The binder covered a patch of the Marinomonas YraN family protein where a helix lay beside an exposed strand, with the end of the chain nearby. Such a surface offers backbone groups for strand pairing and a mix of nonpolar and charged side chains.

Target sequence: MQRKQAQTNDLPLKKTIGNQAEKLAKLFLENENLTFIENNFLCQFGEIDLIFTDSNSIIFVEVRYRSSKSRGSAAESITLSKQRKVSKSAQYWLKKQQLELSPIRFDAILFDGEVSINNLNWIKAIF

Starting minibinder, 63 residues: EELNYELIAMLKYDNKRYFVWEVEDDDGEVSLELRDVDTEEEVSDEEAKEILSNFEQFKKFLQ

A model of the two together, with the target as the first chain:
């Protein structure tokens, strides 16, 4: 019981769990030897949570959090419509780069239940 | 004909930029199509083969 307990314990905003998931996903991918490029890219077609490179490809990463009550596969929840929006956002991001060749890949980081390494699932090439 | 398209790269060749799309037909055969980034027009198969031949990671599609 020697954890920090602030006397004025403000409840975190609803977005804090999402921010924690993205932060943990970023640290996890960096430990997997991917190089961070940017986060929270927003454009007129949508948004991309994390962008990394593994020295060969640009990797666009979707970070999702699910309660343990939800039993569906995150891959099954990615519709053709979502796939097209993410692809269009990636095209927009790529147009801004000065690269001779930019192979790309779309990955997902999924947390089933608590946001922790033990609940983290990295799905490579979801498209 | 129903096709599955996935964006797999952007490349620059001869001062033009191309999106590289992977296309899978109903028989499961995979091929690549190039589209000009600025005009959005599909590049002919002959020109696409010439462009792709300059990139090692795409040579397996040029057989």
């Amino acid at each position: 019981m020697q954890r920090k307990q602030a006397q004025t314990n403000d409840l975190p905003l609803k977005k804090t769990i999402g921010n924690q998931a993205e932060k943990l996903a970023k640290l996890f991918l960096e430990n997997e030897n991917l190089t961070f490029i940017e986060n929270n890219f927003l454009c007129q077609f949508g948004e991309i949570d994390l962008i990394f490179t593994d020295s060969n490809s640009i990797i666009f990463v979707e970070v999702r959090y699910r309660s343990s009550k939800s039993r569906g596969s995150a891959a099954e929840s990615i519709t053709l419509s979502k796939q097209r929006k993410v692809s269009k956002s990636a095209q927009y991001w790529l147009k801004k780069q000065q690269l001779e060749l930019s192979p790309i890949r779309f990955d997902a980081i999924l947390f089933d239940g608590e946001v922790s390494i033990n609940n983290l699932n990295w799905i490579k090439a979801i498209f | 004909e129903e096709l599955n398209y996935e964006l797999i790269a952007m490349l620059k060749y001869d001062n033009k930029r191309y999106f590289v799309w992977e296309v899978e037909d109903d028989d499961g055969e995979v091929s690549l199509e190039l589209r000009d980034v600025d005009t959005e027009e599909e590049v002919s198969d002959e020109e696409a083969k010439e462009i792709l031949s300059n990139f090692e990671q795409f040579k397996k599609f040029l057989q």

All structures and binding outcomes here were in silico predictions, not measurements.

At the start, the binder's first strand paired with the target through backbone hydrogen bonds, from Ile8, Met10 and Lys12 to target Ile104, Ser102 and Glu100, respectively. Its second strand faced the target helix, while its Phe55, Gln57 and Phe58 gathered around target Leu101. Each trial was compared with the working design, the best found up to that point.

Trial 1 changed Arg17 to Tyr in the binder's second strand, and the variant ranked far lower. Arginine had hydrogen-bonded to the backbone of target Lys95, whereas the variant could not be placed reliably on the target. The starting design may have depended on that bond to hold its position.

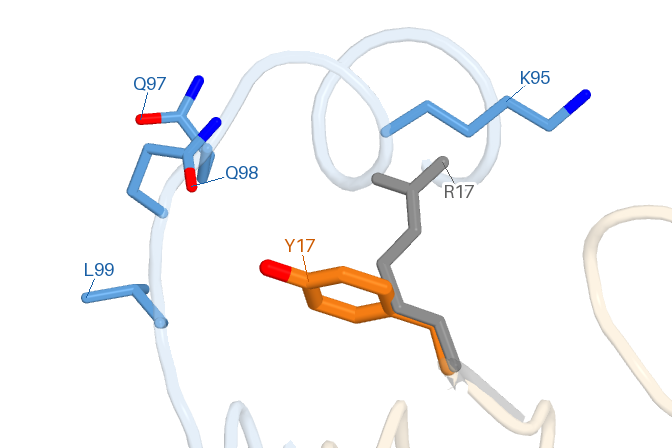
Arg17 to Tyr, overlaid on the earlier pose near target Lys95 and Gln98, with the old side chain gray, the new one orange and target residues blue. The close-ups each come from a single predicted structure, whose polar contacts are dashed; the discussion ignores those that don't recur across predictions.

Trial 2 combined Leu11 to Phe, Lys12 to Glu and Phe19 to Glu, and greatly underperformed in silico. Binder Leu11 had only grazed the target, but Lys12 had rested against target Glu100, and Phe19 against target Gln91, Leu94 and Lys95. No dependable pose emerged. Repulsion from Glu100 or a charge beside Leu94 could have been responsible, though the mutations were not separated.

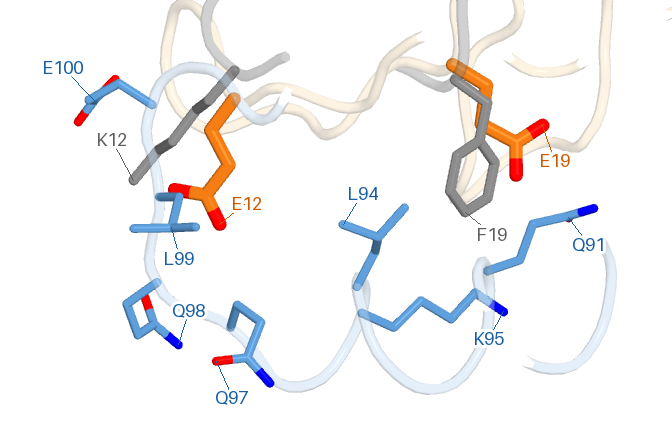
Phe19 to Glu and Lys12 to Glu, overlaid on the earlier pose near target Gln91, Leu94, Lys95 and Glu100.

In trial 3, Met10 to Phe in the first strand ranked higher. Phenylalanine kept the backbone bond to target Ser102 and the contact with Leu94, and also reached target Leu99. The broad ring probably suited these leucines better than flexible methionine, even though binder Leu7 lost contact with target Gln91 and binder Phe19 with target Lys95. Phe10 entered the working design.

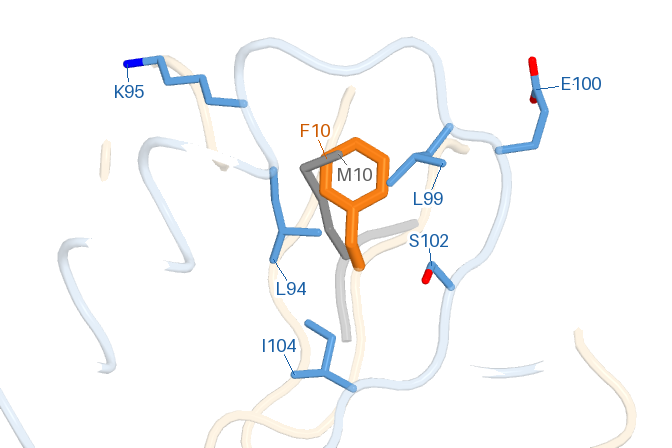
Met10 to Phe, with target Leu94, Leu99 and Ser102.

Trial 4 repeated Arg17 to Tyr, now alongside Phe10, and ranked far lower. Arginine had still been bonded to the backbone of target Lys95, and its replacement again left the pose uncertain. Phe10 alone evidently did not compensate.

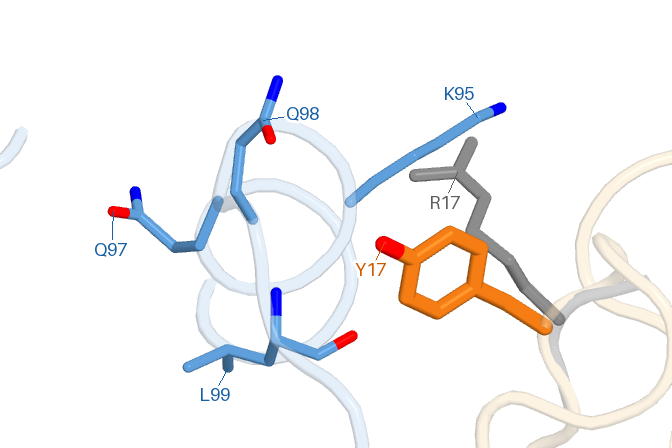
Arg17 to Tyr, overlaid on the earlier pose near target Lys95 and Leu99.

Leu7 to Ile, in trial 5, underperformed by a wide margin. This first-strand leucine had nestled against target Ile104 and Phe106, and the variant had no convincing placement. Isoleucine is similarly nonpolar but branches closer to the backbone, so its shape may have fitted poorly in this arrangement of the interface.

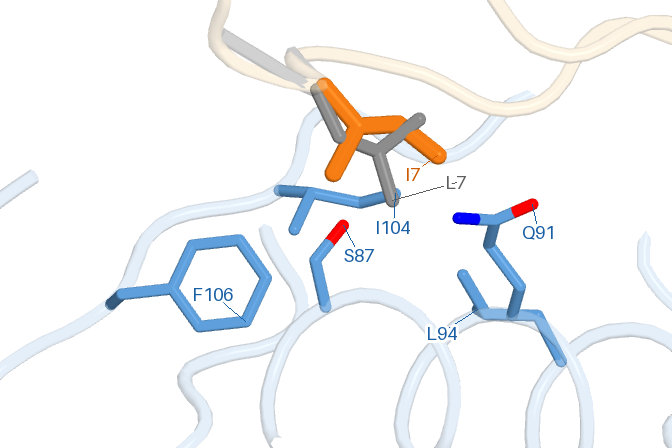
Leu7 to Ile, overlaid on the earlier pose near target Ile104 and Phe106.

Trial 6 introduced Glu6 to Asp, Phe19 to Val and Phe58 to Asn, which together ranked far lower. In the working design, Glu6 and Phe58 only brushed the target, while Phe19 lay against target Gln91 and Leu94. Shrinking that ring to valine was a plausible, but unisolated, reason why no reliable complex was predicted.

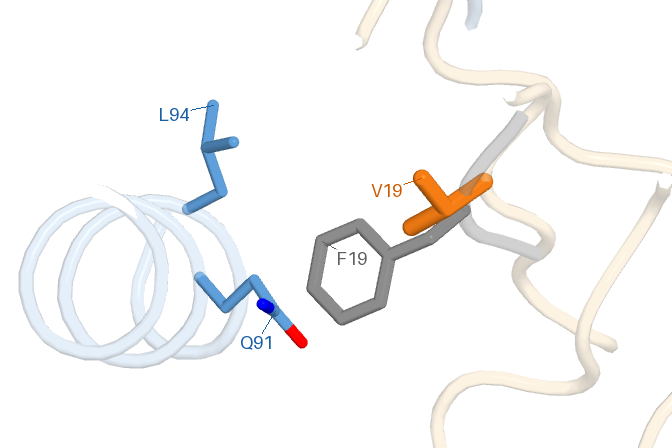
Phe19 to Val, overlaid on the earlier pose near target Gln91 and Leu94.

With Asp38 to Gln in a binder loop, trial 7 fell far down the ranking. Aspartate had made only marginal contact with target Lys95, yet the variant's position was unresolved. Attraction between opposite charges may have mattered even without close packing.

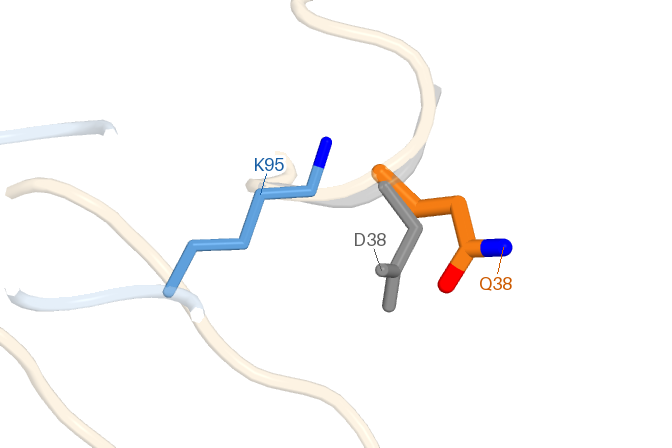
Asp38 to Gln, overlaid on the earlier pose near target Lys95.

Trial 8 changed Leu11 to Met in the first strand and strongly underperformed in silico. Leucine had scarcely reached target Glu100 and Leu101, and the variant gave no trustworthy pose. These faint contacts did not explain so large a drop.

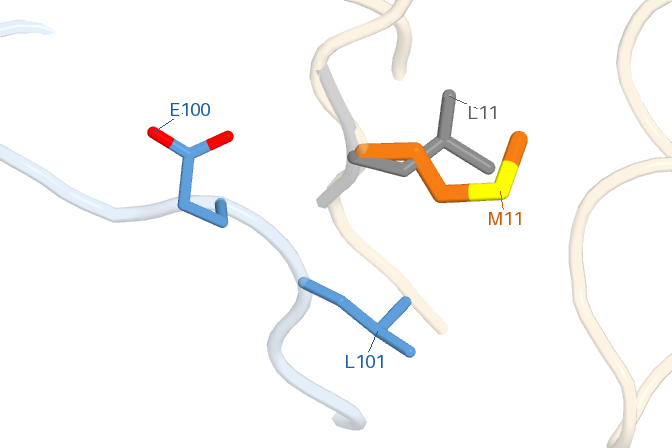
Leu11 to Met, overlaid on the earlier pose near target Glu100 and Leu101.

Phe19 to Pro ranked far lower in trial 9. The mutation removed the ring that had covered target Gln91 and Leu94, and the binder could no longer be placed with confidence. Proline also lacks a backbone hydrogen-bond donor, so it may have disturbed the binder's second strand.

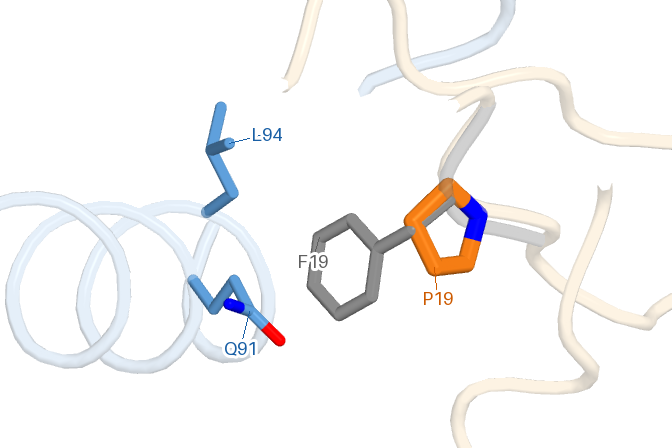
Phe19 to Pro, overlaid on the earlier pose near target Gln91 and Leu94.

In trial 10, Gln57 to Lys in the binder's second helix underperformed heavily. Glutamine had leaned on target Leu101, while the lysine variant had no clear pose. A charge beside that leucine may have been unfavorable, although one contact hardly accounted for the size of the effect.

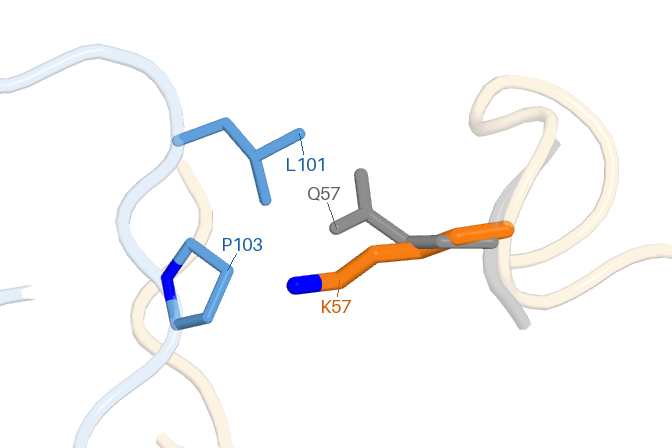
Gln57 to Lys, overlaid on the earlier pose near target Leu101 and Pro103.

Trial 11, Leu11 to Arg, ranked lower. Arginine packed against target Leu101, which leucine had only skimmed, and binder Phe19 regained target Lys95. However, binder Gln57 lost its contact with Leu101. The gains apparently did not offset that loss or the added charge.

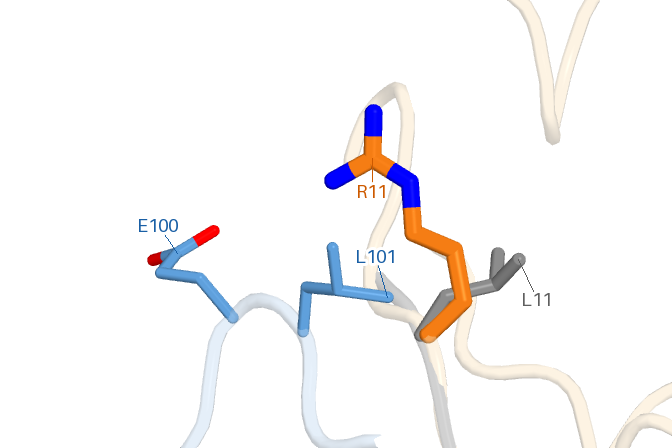
Leu11 to Arg, with target Glu100 and Leu101.

Trial 12 brought together Leu7 to Val, Asp38 to Ala and Gln57 to Ala, and ranked far below the working design. All three shortened side chains, which had faced target Ile104 and Phe106, Lys95, and Leu101, respectively. No credible pose remained, perhaps through lost packing and charge, but no single mutation could be blamed.

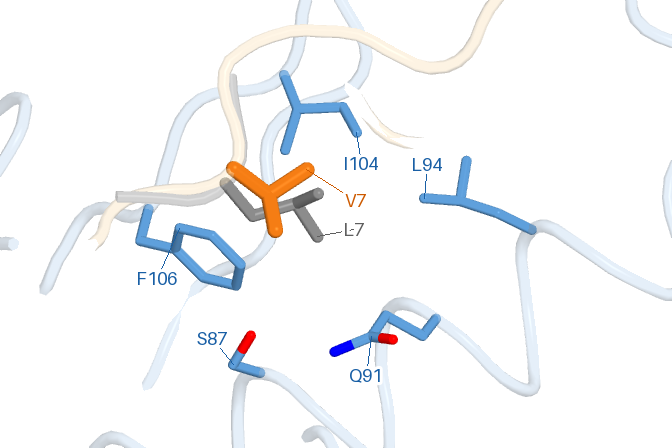
Leu7 to Val, overlaid on the earlier pose near target Ile104 and Phe106.

In trial 13, Glu6 to Asn in the first strand outperformed the working design in silico. Glutamate had hardly met target Phe127, whereas asparagine settled against it. A neutral amide probably sat more comfortably beside the aromatic ring than a carboxylate did. Asn6 was carried forward with Phe10.

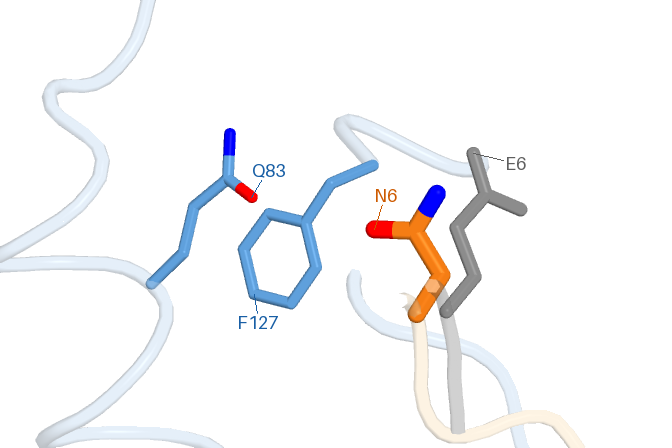
Glu6 to Asn, with target Gln83 and Phe127.

Trial 14 combined Leu7 to Ile, Arg17 to Tyr and Asp45 to Glu, and ranked higher. The binder shifted on the target. Its Ile7 retained target Ile104 and Phe106 and added both packing and a backbone hydrogen bond with Phe127. Binder Tyr17 lay against target Lys95 in place of arginine's hydrogen bond. Position 45, in the binder's first helix, had no lasting target contact before or after.

Elsewhere, binder Asn6 gained target Ala125, and binder Phe10 exchanged target Leu99 for Gln91 and Lys95. Binder Lys12 and Phe19 stopped packing against target Glu100 and Leu94, respectively. Ile7 and Tyr17 had each ranked far lower alone, so their value seemed to depend on context, whether each other, Glu45 or the newly acquired Asn6. All three mutations joined the working design, with none individually credited.

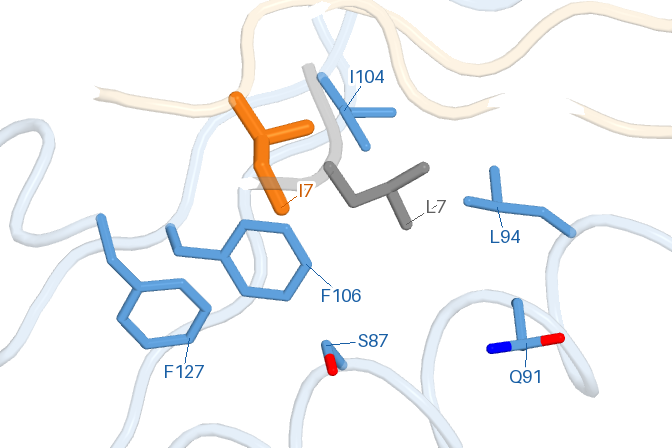
Leu7 to Ile, with target Ile104, Phe106 and Phe127.

Phe10 to Arg, in trial 15, ranked far lower. The ring had rested on target Gln91, Leu94 and Lys95 while its backbone bonded to Ser102, and the variant had no reliable placement. A flexible, positive side chain was probably a poor substitute beside a leucine and a lysine.

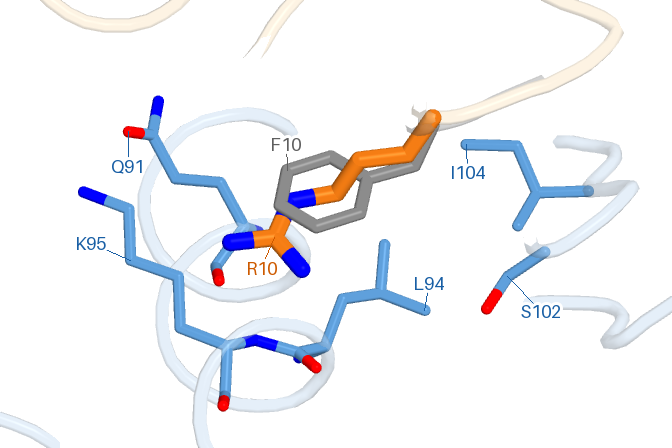
Phe10 to Arg, overlaid on the earlier pose near target Gln91, Leu94 and Lys95.

Trial 16 changed Phe10 to Leu and also greatly underperformed. Leucine preserved the nonpolar character facing target Leu94, yet the pose was again uncertain. Together with the methionine and arginine results, this suggested that the site favored the size and flatness of an aromatic ring.

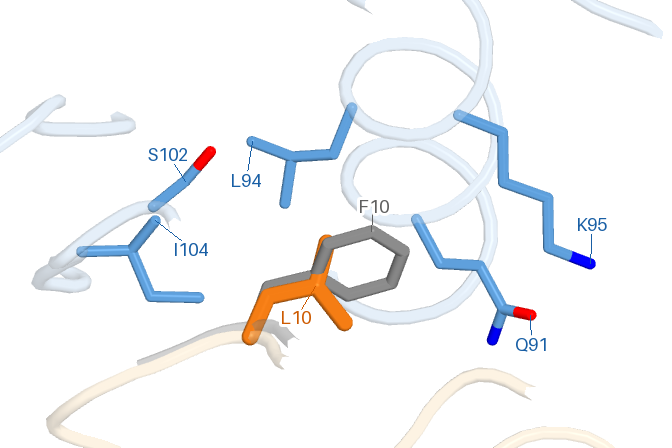
Phe10 to Leu, overlaid on the earlier pose near target Gln91, Leu94 and Lys95.

Trial 17 made three first-strand mutations, Ile8 to Ala, Ala9 to Tyr and Lys12 to Arg, and ranked far lower. The backbone bonds from positions 8 and 12 survived. Tyr9 pressed against target Leu101 and Pro103, which alanine had only grazed, and binder Ala8 and Phe10 picked up packing with target Ile104. However, binder Asn6 lost target Phe127, and binder Ile7 lost target Ile104 and Phe106. New contacts midway along the strand may have come at the expense of more valuable ones near its start, though the responsible mutation was not isolated.

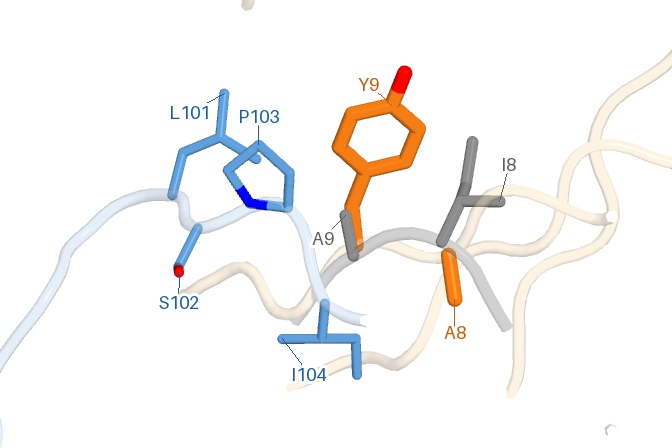
Ala9 to Tyr and Ile8 to Ala, with target Leu101, Pro103 and Ile104.

In trial 18, Leu11 to Ile left the ranking essentially unchanged. Leucine by now packed against target Leu101, and isoleucine did the same, suggesting that either branched side chain served in this pose. The working design kept Leu11.

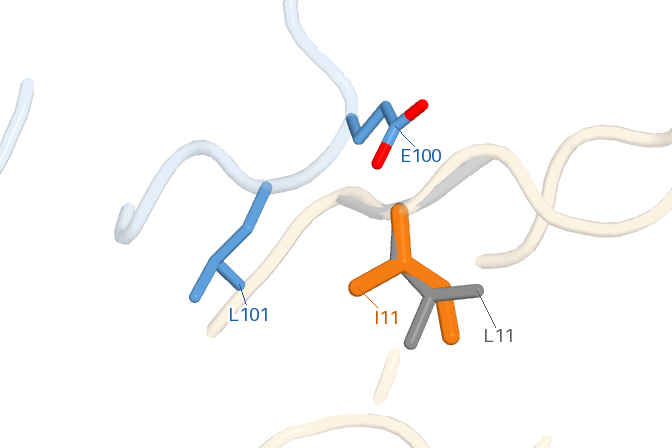
Leu11 to Ile, with target Glu100 and Leu101.

Trial 19, Glu42 to Ile in a binder loop, ranked about level with the working design. Neither residue made a persistent contact with the target, which probably explained the indifference. Glu42 stayed.

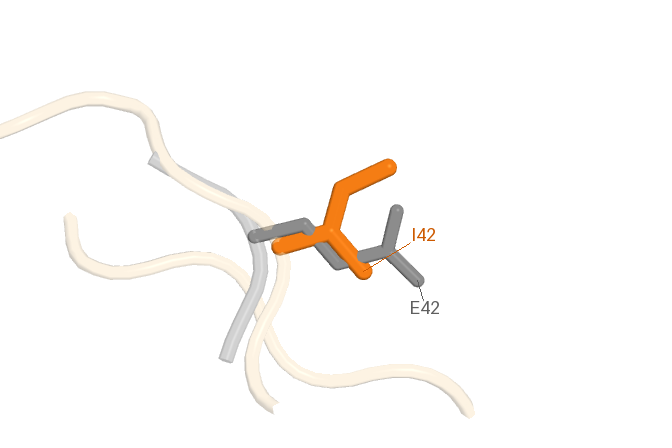
Glu42 to Ile, with no target residue close enough to be drawn.

The best design was therefore that of trial 14, carrying Glu6 to Asn, Leu7 to Ile, Met10 to Phe, Arg17 to Tyr and Asp45 to Glu. It ranked far higher than the start, and its interface was predicted with confidence.

Final sequence: EELNYNIIAFLKYDNKYYFVWEVEDDDGEVSLELRDVDTEEEVSEEEAKEILSNFEQFKKFLQ

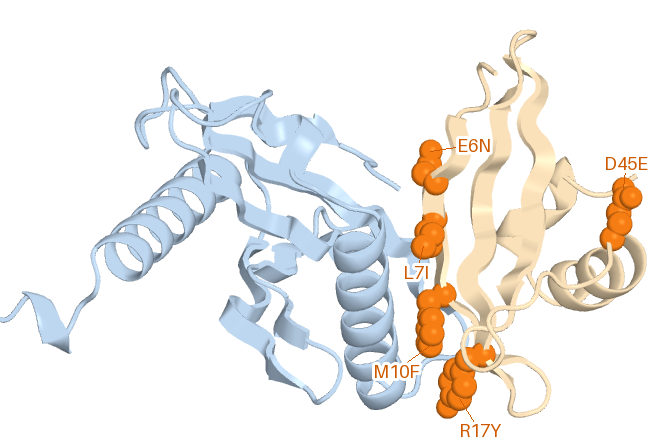
The whole final complex, with the target pale blue, the binder pale orange and side chains that differ from the start as orange spheres.

For this target, the predictions favored a binder strand whose positions 7, 8, 10 and 12 made backbone bonds to target Phe127, Ile104, Ser102 and Glu100. Along it, they favored a neutral amide at 6 beside target Phe127, a branched nonpolar residue at 7 against target Ile104 and Phe106, and phenylalanine at 10 against the target helix. Target Leu101 was covered by leucine or isoleucine at 11, together with binder Phe55, Gln57 and Phe58. Binder Tyr17 and Phe19 added rings along the helix, while acidic loop residues formed salt bridges, Asp38 with target Lys95 and Glu40 with target Arg84 and Lys88.

The predictions disfavored losing the rings at binder positions 10 and 19, neutralizing Asp38, placing methionine at 11, or putting positive charge at 11 or 57 beside target Leu101. Ile7 and Tyr17 were favored only in combination, alongside Asn6 and Glu45 in the shifted pose.